# Minibinder mutations against a bacterial polymerase nucleotidyl transferase domain-containing protein

Target sequence: MPVRSLNSSVLRWPDKGRVDRAIRHWSREQAHKHPHLLRIGYFGSYARGDWGVGSDLDLLVVVESSELPFERRGLGFDTTKLPVPVDLLVYTVEEWGRLKKSPFGRRLARETVWVWERGPSPGRRACA

Starting minibinder: GPPPPPPAAAERAAARARLRRKLEFLLEMMEEIMEDGDLNPHDLAYLKRMYYRAMRKLERLDSQ

All structures and binding effects described here are predicted by computation; none has been measured.

## Lysine 22 to aspartate

In the starting design, our first template, Lys22 on helix 1 forms salt bridges with the target's Asp56, Asp58 and Asp87. The predicted effect of aspartate here is unfavorable for binding. The mutant has no reliable placement on the target, probably because a negative charge now faces an acidic cluster.

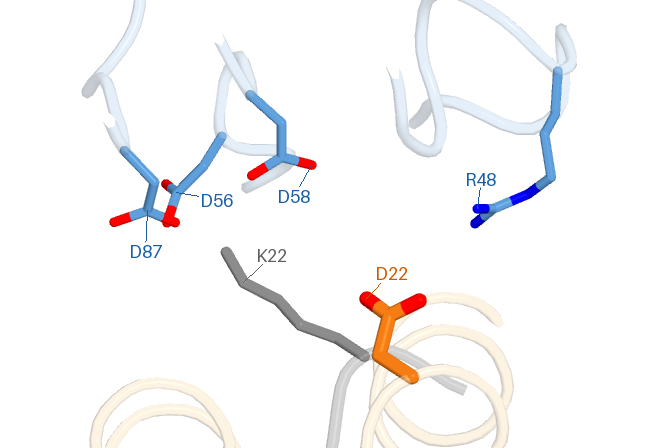
Lysine 22 to aspartate near the target's Arg48, Asp56, Asp58 and Asp87, with the old side chain gray, the new one orange and target residues blue. Throughout, dashed lines are the polar contacts of just the one model drawn; a bond that most other predictions lack is treated as absent in the text.

## Glutamate 28 to phenylalanine, arginine 49 to glutamate

Glu28 on helix 1 rests against the target's Phe104 and pairs with its Arg107, while Arg49 on helix 2 only grazes its Glu71. With both mutations, predicted binding moves downward, and the template stays.

No dependable bound arrangement emerges. Losing the Arg107 salt bridge could be responsible, as could placing an acid near Glu71.

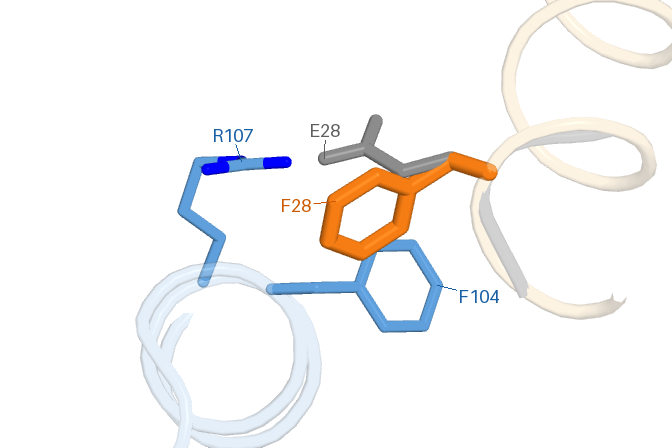
Glutamate 28 to phenylalanine, overlaid on the template's pose, with the target's Phe104 and Arg107.

## Glutamate 32 to tyrosine

Glu32 on helix 1 touches and hydrogen-bonds to the target's Ser102. With tyrosine, modelled binding improves greatly, and this mutant becomes the template.

Tyr32 keeps contact with Ser102 and also reaches the target's Leu99. An aromatic ring likely covers this nonpolar side chain better than a carboxylate can.

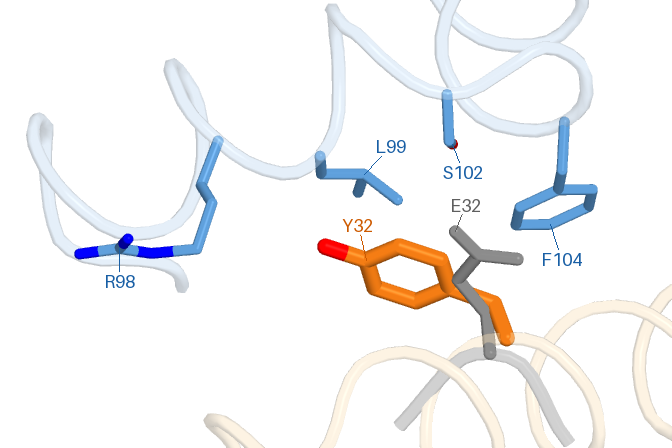
Glutamate 32 to tyrosine, with the target's Arg98, Leu99, Ser102 and Phe104.

## Methionine 50 to isoleucine

Met50 on helix 2 lies against Asp87 and Leu89 on a target strand. Isoleucine is predicted to bind far more loosely than the template and is dropped.

The mutant finds no convincing position on the target. Isoleucine branches right next to the backbone, which may suit both the helix and this space poorly.

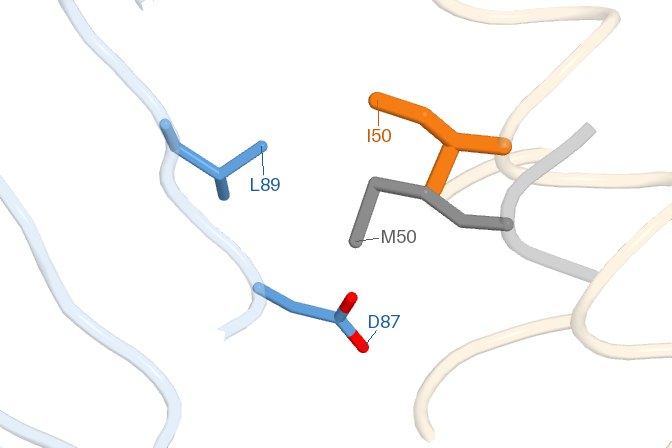
Methionine 50 to isoleucine, overlaid on the template's pose, with the target's Asp87 and Leu89.

## Leucine 47 to tyrosine, methionine 50 to leucine

Both positions are on helix 2. In the template, Leu47 just brushes the target's Leu89, and Met50 contacts Asp87 and Leu89. The pair renders the binder more potent in the prediction, and both mutations enter the template.

Tyr47 settles against the target's Phe70 and Leu89 and hydrogen-bonds to its Tyr91, while Leu50 meets Asp87 and Leu89 only lightly. The new contacts suggest the tyrosine helps, though it is not tested alone. Leucine branches farther out than isoleucine, which may be why position 50 tolerates it.

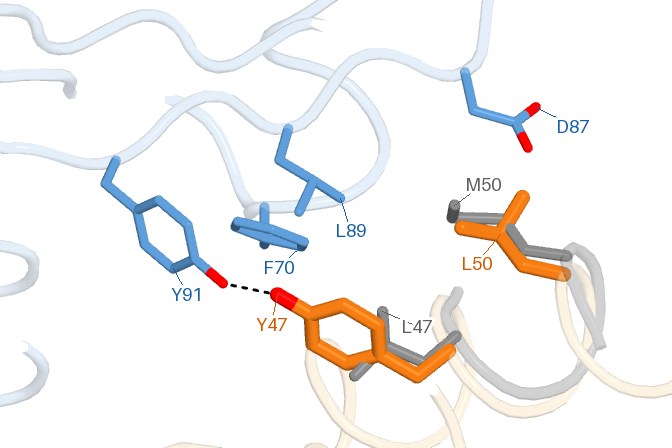
Leucine 47 to tyrosine and methionine 50 to leucine, with the target's Phe70, Asp87, Leu89 and Tyr91.

## Phenylalanine 25 to tryptophan, arginine 53 to leucine

Phe25 on helix 1 sits among the target's Phe43, Phe104 and Leu108, and Arg53 on helix 2 forms a salt bridge with its Asp87. The computed effect is strongly unfavorable, so neither mutation is kept.

Trp25 retains Phe43 and Phe104 but trades Leu108 for Leu89, and Leu53 makes no lasting contact. The larger ring may fit badly, the lost charge pair may be costly, or both.

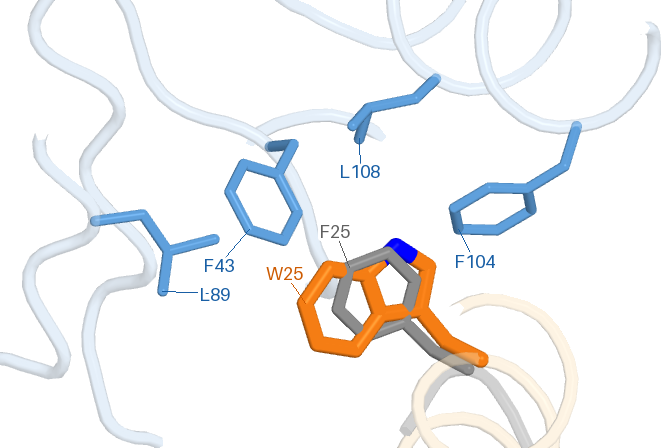
Phenylalanine 25 to tryptophan, with the target's Phe43, Leu89, Phe104 and Leu108.

## Phenylalanine 25 to threonine

Here the ring that contacts the target's Phe43, Phe104 and Leu108 gives way to a small polar side chain. Predicted binding shows no clear shift in either direction, and the template keeps Phe25.

Thr25 touches only Phe104, while the binder's Met29 picks up the target's Leu89. That contact may partly compensate, and the ring appears dispensable in this setting.

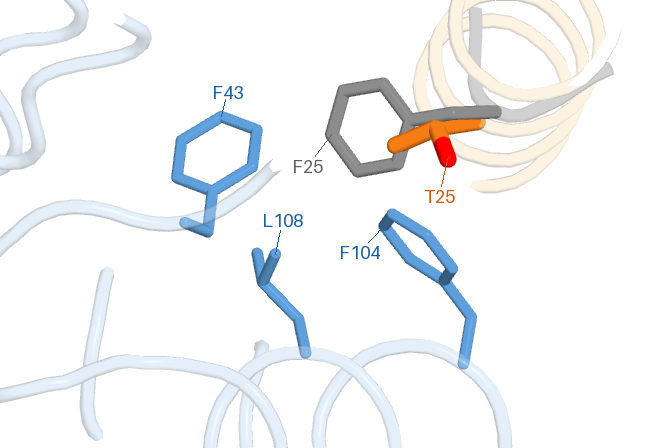
Phenylalanine 25 to threonine, with the target's Phe43, Phe104 and Leu108.

## Histidine 42 to asparagine

His42 on helix 2 makes only glancing contact with the target's Glu71. With asparagine, modelled binding is essentially unaffected, and the template stands. Asn42 has no persistent target partner, but there was probably little to lose.

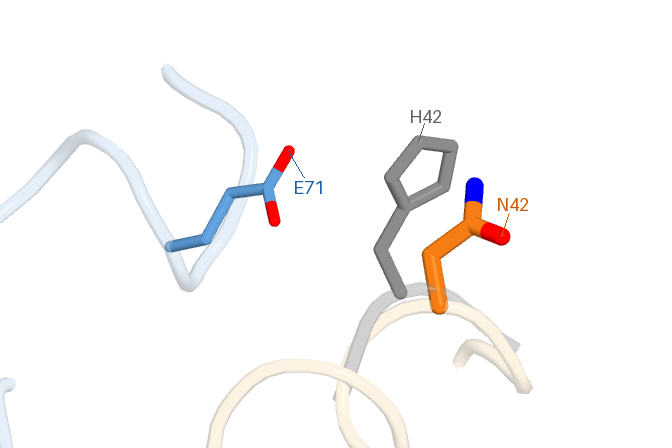
Histidine 42 to asparagine, with the target's Glu71.

## Arginine 21 to tyrosine, lysine 22 to leucine

On helix 1, Arg21 pairs with the target's Asp50 while lying against the like-charged Arg48. Lys22 bridges to Asp56, Asp58 and Asp87. This mutant is expected to be much looser than the template and is set aside.

Its position on the target cannot be modelled with confidence. Removing both positive charges likely leaves the acidic surface poorly matched, consistent with the earlier result at position 22.

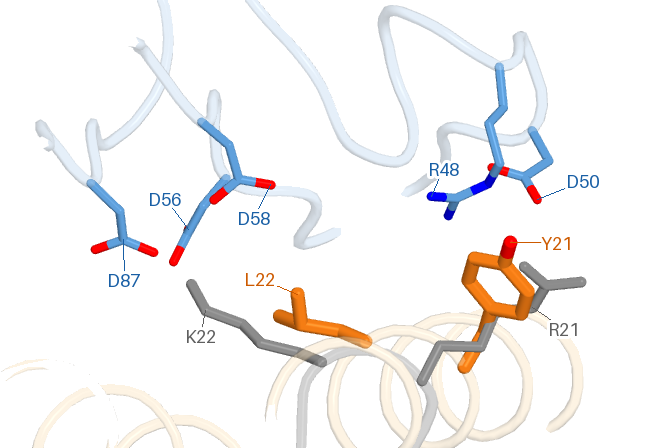
Arginine 21 to tyrosine and lysine 22 to leucine, with the target's Arg48, Asp50, Asp56, Asp58 and Asp87.

## Aspartate 43 to methionine, arginine 53 to lysine

On helix 2, Asp43 lies against the target's Phe70, and Arg53 pairs with its Asp87. Together the mutations make the binder a stronger predicted partner, and both join the template.

Met43 contacts Phe70 and Tyr91, Lys53 preserves the salt bridge, and the binder's His42 now meets the target's Pro69. A flexible nonpolar chain plausibly suits these aromatic rings better than an acid does, although the lysine may also contribute.

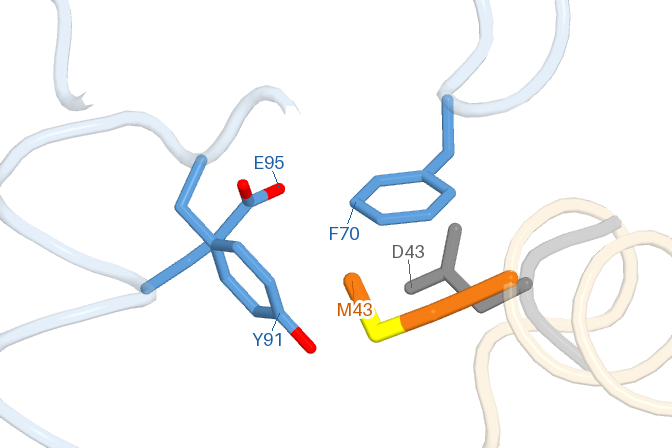
Aspartate 43 to methionine, with the target's Phe70, Tyr91 and Glu95.

## Arginine 21 to glutamine

Arg21 still pairs with the target's Asp50 and presses against its Arg48. The predicted effect of glutamine is neutral, and arginine stays.

Gln21 gives up the salt bridge and hydrogen-bonds to Arg48. That bond, with relief from like-charge repulsion, may offset the loss. The charge at position 21 therefore looks optional.

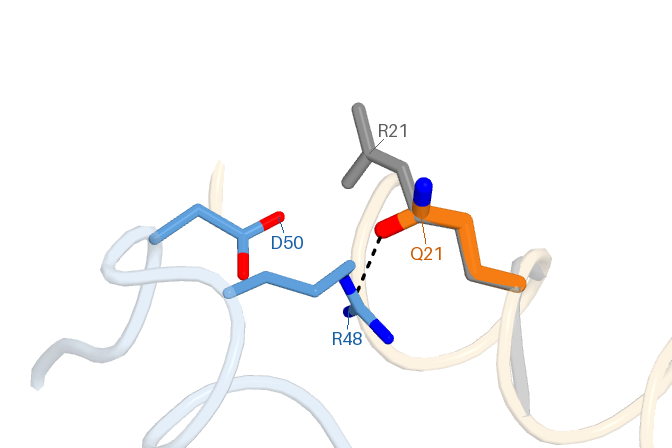
Arginine 21 to glutamine, with the target's Arg48 and Asp50.

## Leucine 26 to tyrosine, methionine 29 to leucine

On helix 1, Leu26 has no consistent target contact, while Met29 rests on the target's Leu99 and Phe104. Predicted binding moves upward, and this mutant is the new template.

Tyr26 lightly touches the target's Phe43, Asp58, Asp87 and Leu89, and Leu29 keeps the methionine's partners. The binder's Arg18 also gains contact with Ser45, and its Met43 with Glu95. The helices may seat more snugly, but neither mutation can be credited alone.

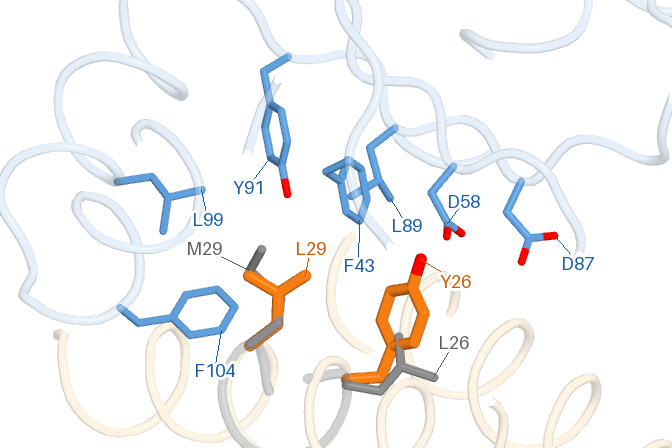
Leucine 26 to tyrosine and methionine 29 to leucine, with the target's Phe43, Asp58, Asp87, Leu89, Tyr91, Leu99 and Phe104.

## Glutamate 11 to isoleucine, aspartate 38 to asparagine

Glu11 on helix 1 skims the target's Val53, and Asp38 in the loop between the helices pairs with its Arg98. Computed binding is about the same with these mutations, and neither is carried forward.

Ile11 packs against Val53, while Asn38 loses hold of Arg98. Contacts from the binder's Tyr47 to Leu89 and Leu50 to Asp87 also fade. The gain and losses may cancel.

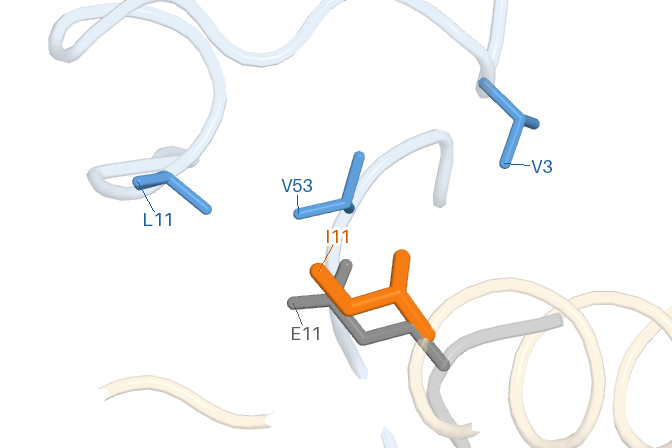
Glutamate 11 to isoleucine, with the target's Val3, Leu11 and Val53.

## Lysine 22 to asparagine, phenylalanine 25 to serine

These helix 1 mutations replace the lysine bridging to the target's Asp56, Asp58 and Asp87 and the ring contacting its Phe43, Phe104 and Leu108. The mutant is predicted to be far looser than the template and is discarded.

The binder shifts on the target. Asn22 touches Ser45 and hydrogen-bonds to Arg48 and the Asp50 backbone, while Ser25 only grazes Arg48. The binder's Ala15, Leu19 and Tyr26 gain contacts, but its Arg18 loses those with Ser45, Gly52 and the Asp50 backbone. Since threonine is tolerated at 25, the missing lysine is the likelier cause, though serine may add to it.

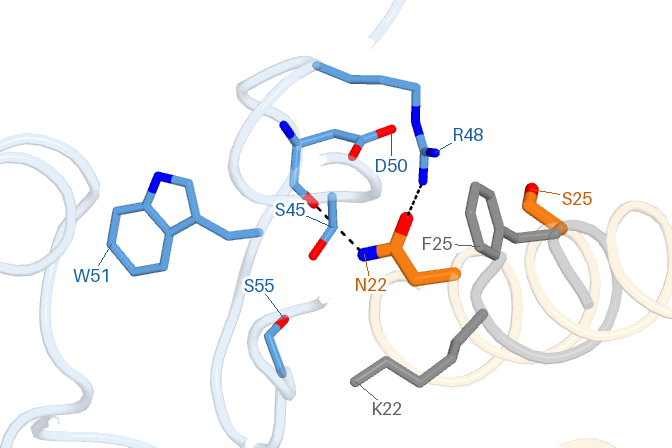
Lysine 22 to asparagine and phenylalanine 25 to serine, with the template overlaid on the mutant's pose and the target's Ser45, Arg48, Asp50, Trp51 and Ser55.

## Tyrosine 26 to phenylalanine, tyrosine 47 to glutamate

Tyr26 lightly touches the target's Phe43, Asp58, Asp87 and Leu89. Tyr47 lies on its Phe70 and Leu89 and hydrogen-bonds to Tyr91. The mutations render the binder less potent in the prediction, so both tyrosines stay.

Phe26 makes no regular contact, and Glu47 only brushes the tyrosine's former partners. The binder's His42 also loses Pro69, and its Met43 loses Glu95. A carboxylate probably suits the nonpolar patch poorly, and the missing hydroxyl at 26 may matter too.

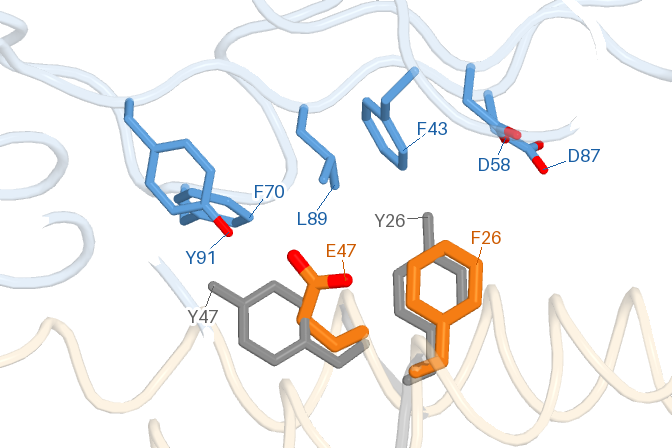
Tyrosine 26 to phenylalanine and tyrosine 47 to glutamate, with the target's Phe43, Asp58, Phe70, Asp87, Leu89 and Tyr91.

## Histidine 42 to serine

His42 now contacts the target's Pro69 and Glu71, hydrogen-bonding to the latter. The predicted effect of serine is neutral, and histidine is retained.

Ser42 touches Pro69 and Phe70 and hydrogen-bonds to the backbone of Phe70 and Glu71, while the binder's Tyr47 loses Leu89. One set of polar contacts seems to substitute for another.

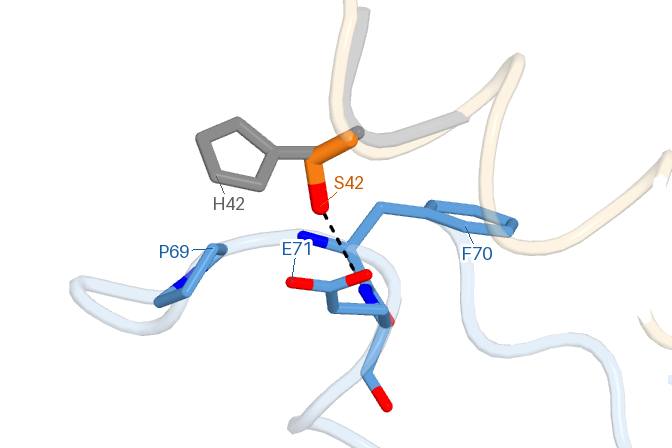
Histidine 42 to serine, with the target's Pro69, Phe70 and Glu71.

## The resulting design

The best design is the last template, with Tyr26, Leu29, Tyr32, Met43, Tyr47, Leu50 and Lys53 as its new residues. It is predicted to bind far better than the starting design, through a confidently modelled interface.

Final sequence: GPPPPPPAAAERAAARARLRRKLEFYLELMEYIMEDGDLNPHMLAYYKRLYYKAMRKLERLDSQ

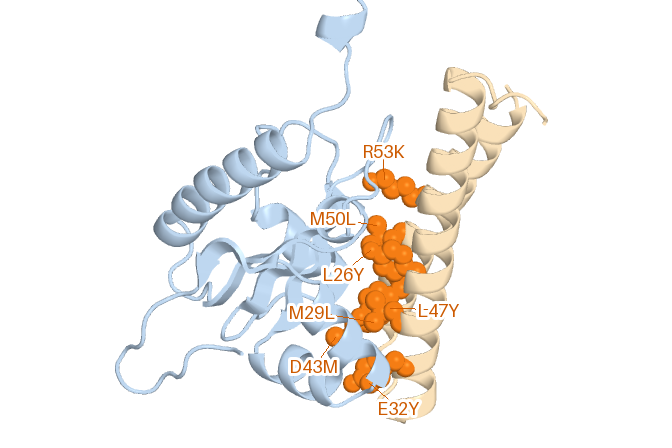
The whole final complex, with the target pale blue, the binder pale orange and side chains that differ from the start as orange spheres.

## What the predictions favor

The predictions favor positive charge facing the target's Asp56, Asp58 and Asp87. The binder's Lys22 looks central, since every mutant replacing it fares worse, and either lysine or arginine at 53 pairs with Asp87. Arg18, Tyr46 and Lys57 also contact the target but are never varied.

Nonpolar target surfaces favor aromatic or hydrophobic partners. The clearest case is binder Tyr32 against Leu99. Tyr47 and Met43 near Phe70 and Tyr91, Leu29 against Leu99 and Phe104, and the lightly engaged Tyr26 are each supported only as part of a pair. Binder positions 21 and 42 accept neutral polar residues, and 25 accepts threonine.

The predictions argue against aspartate at 22 and isoleucine at 50. On the evidence of paired mutations, they also discourage an acid at 47, tryptophan at 25, and giving up the salt bridges at 28 or 53.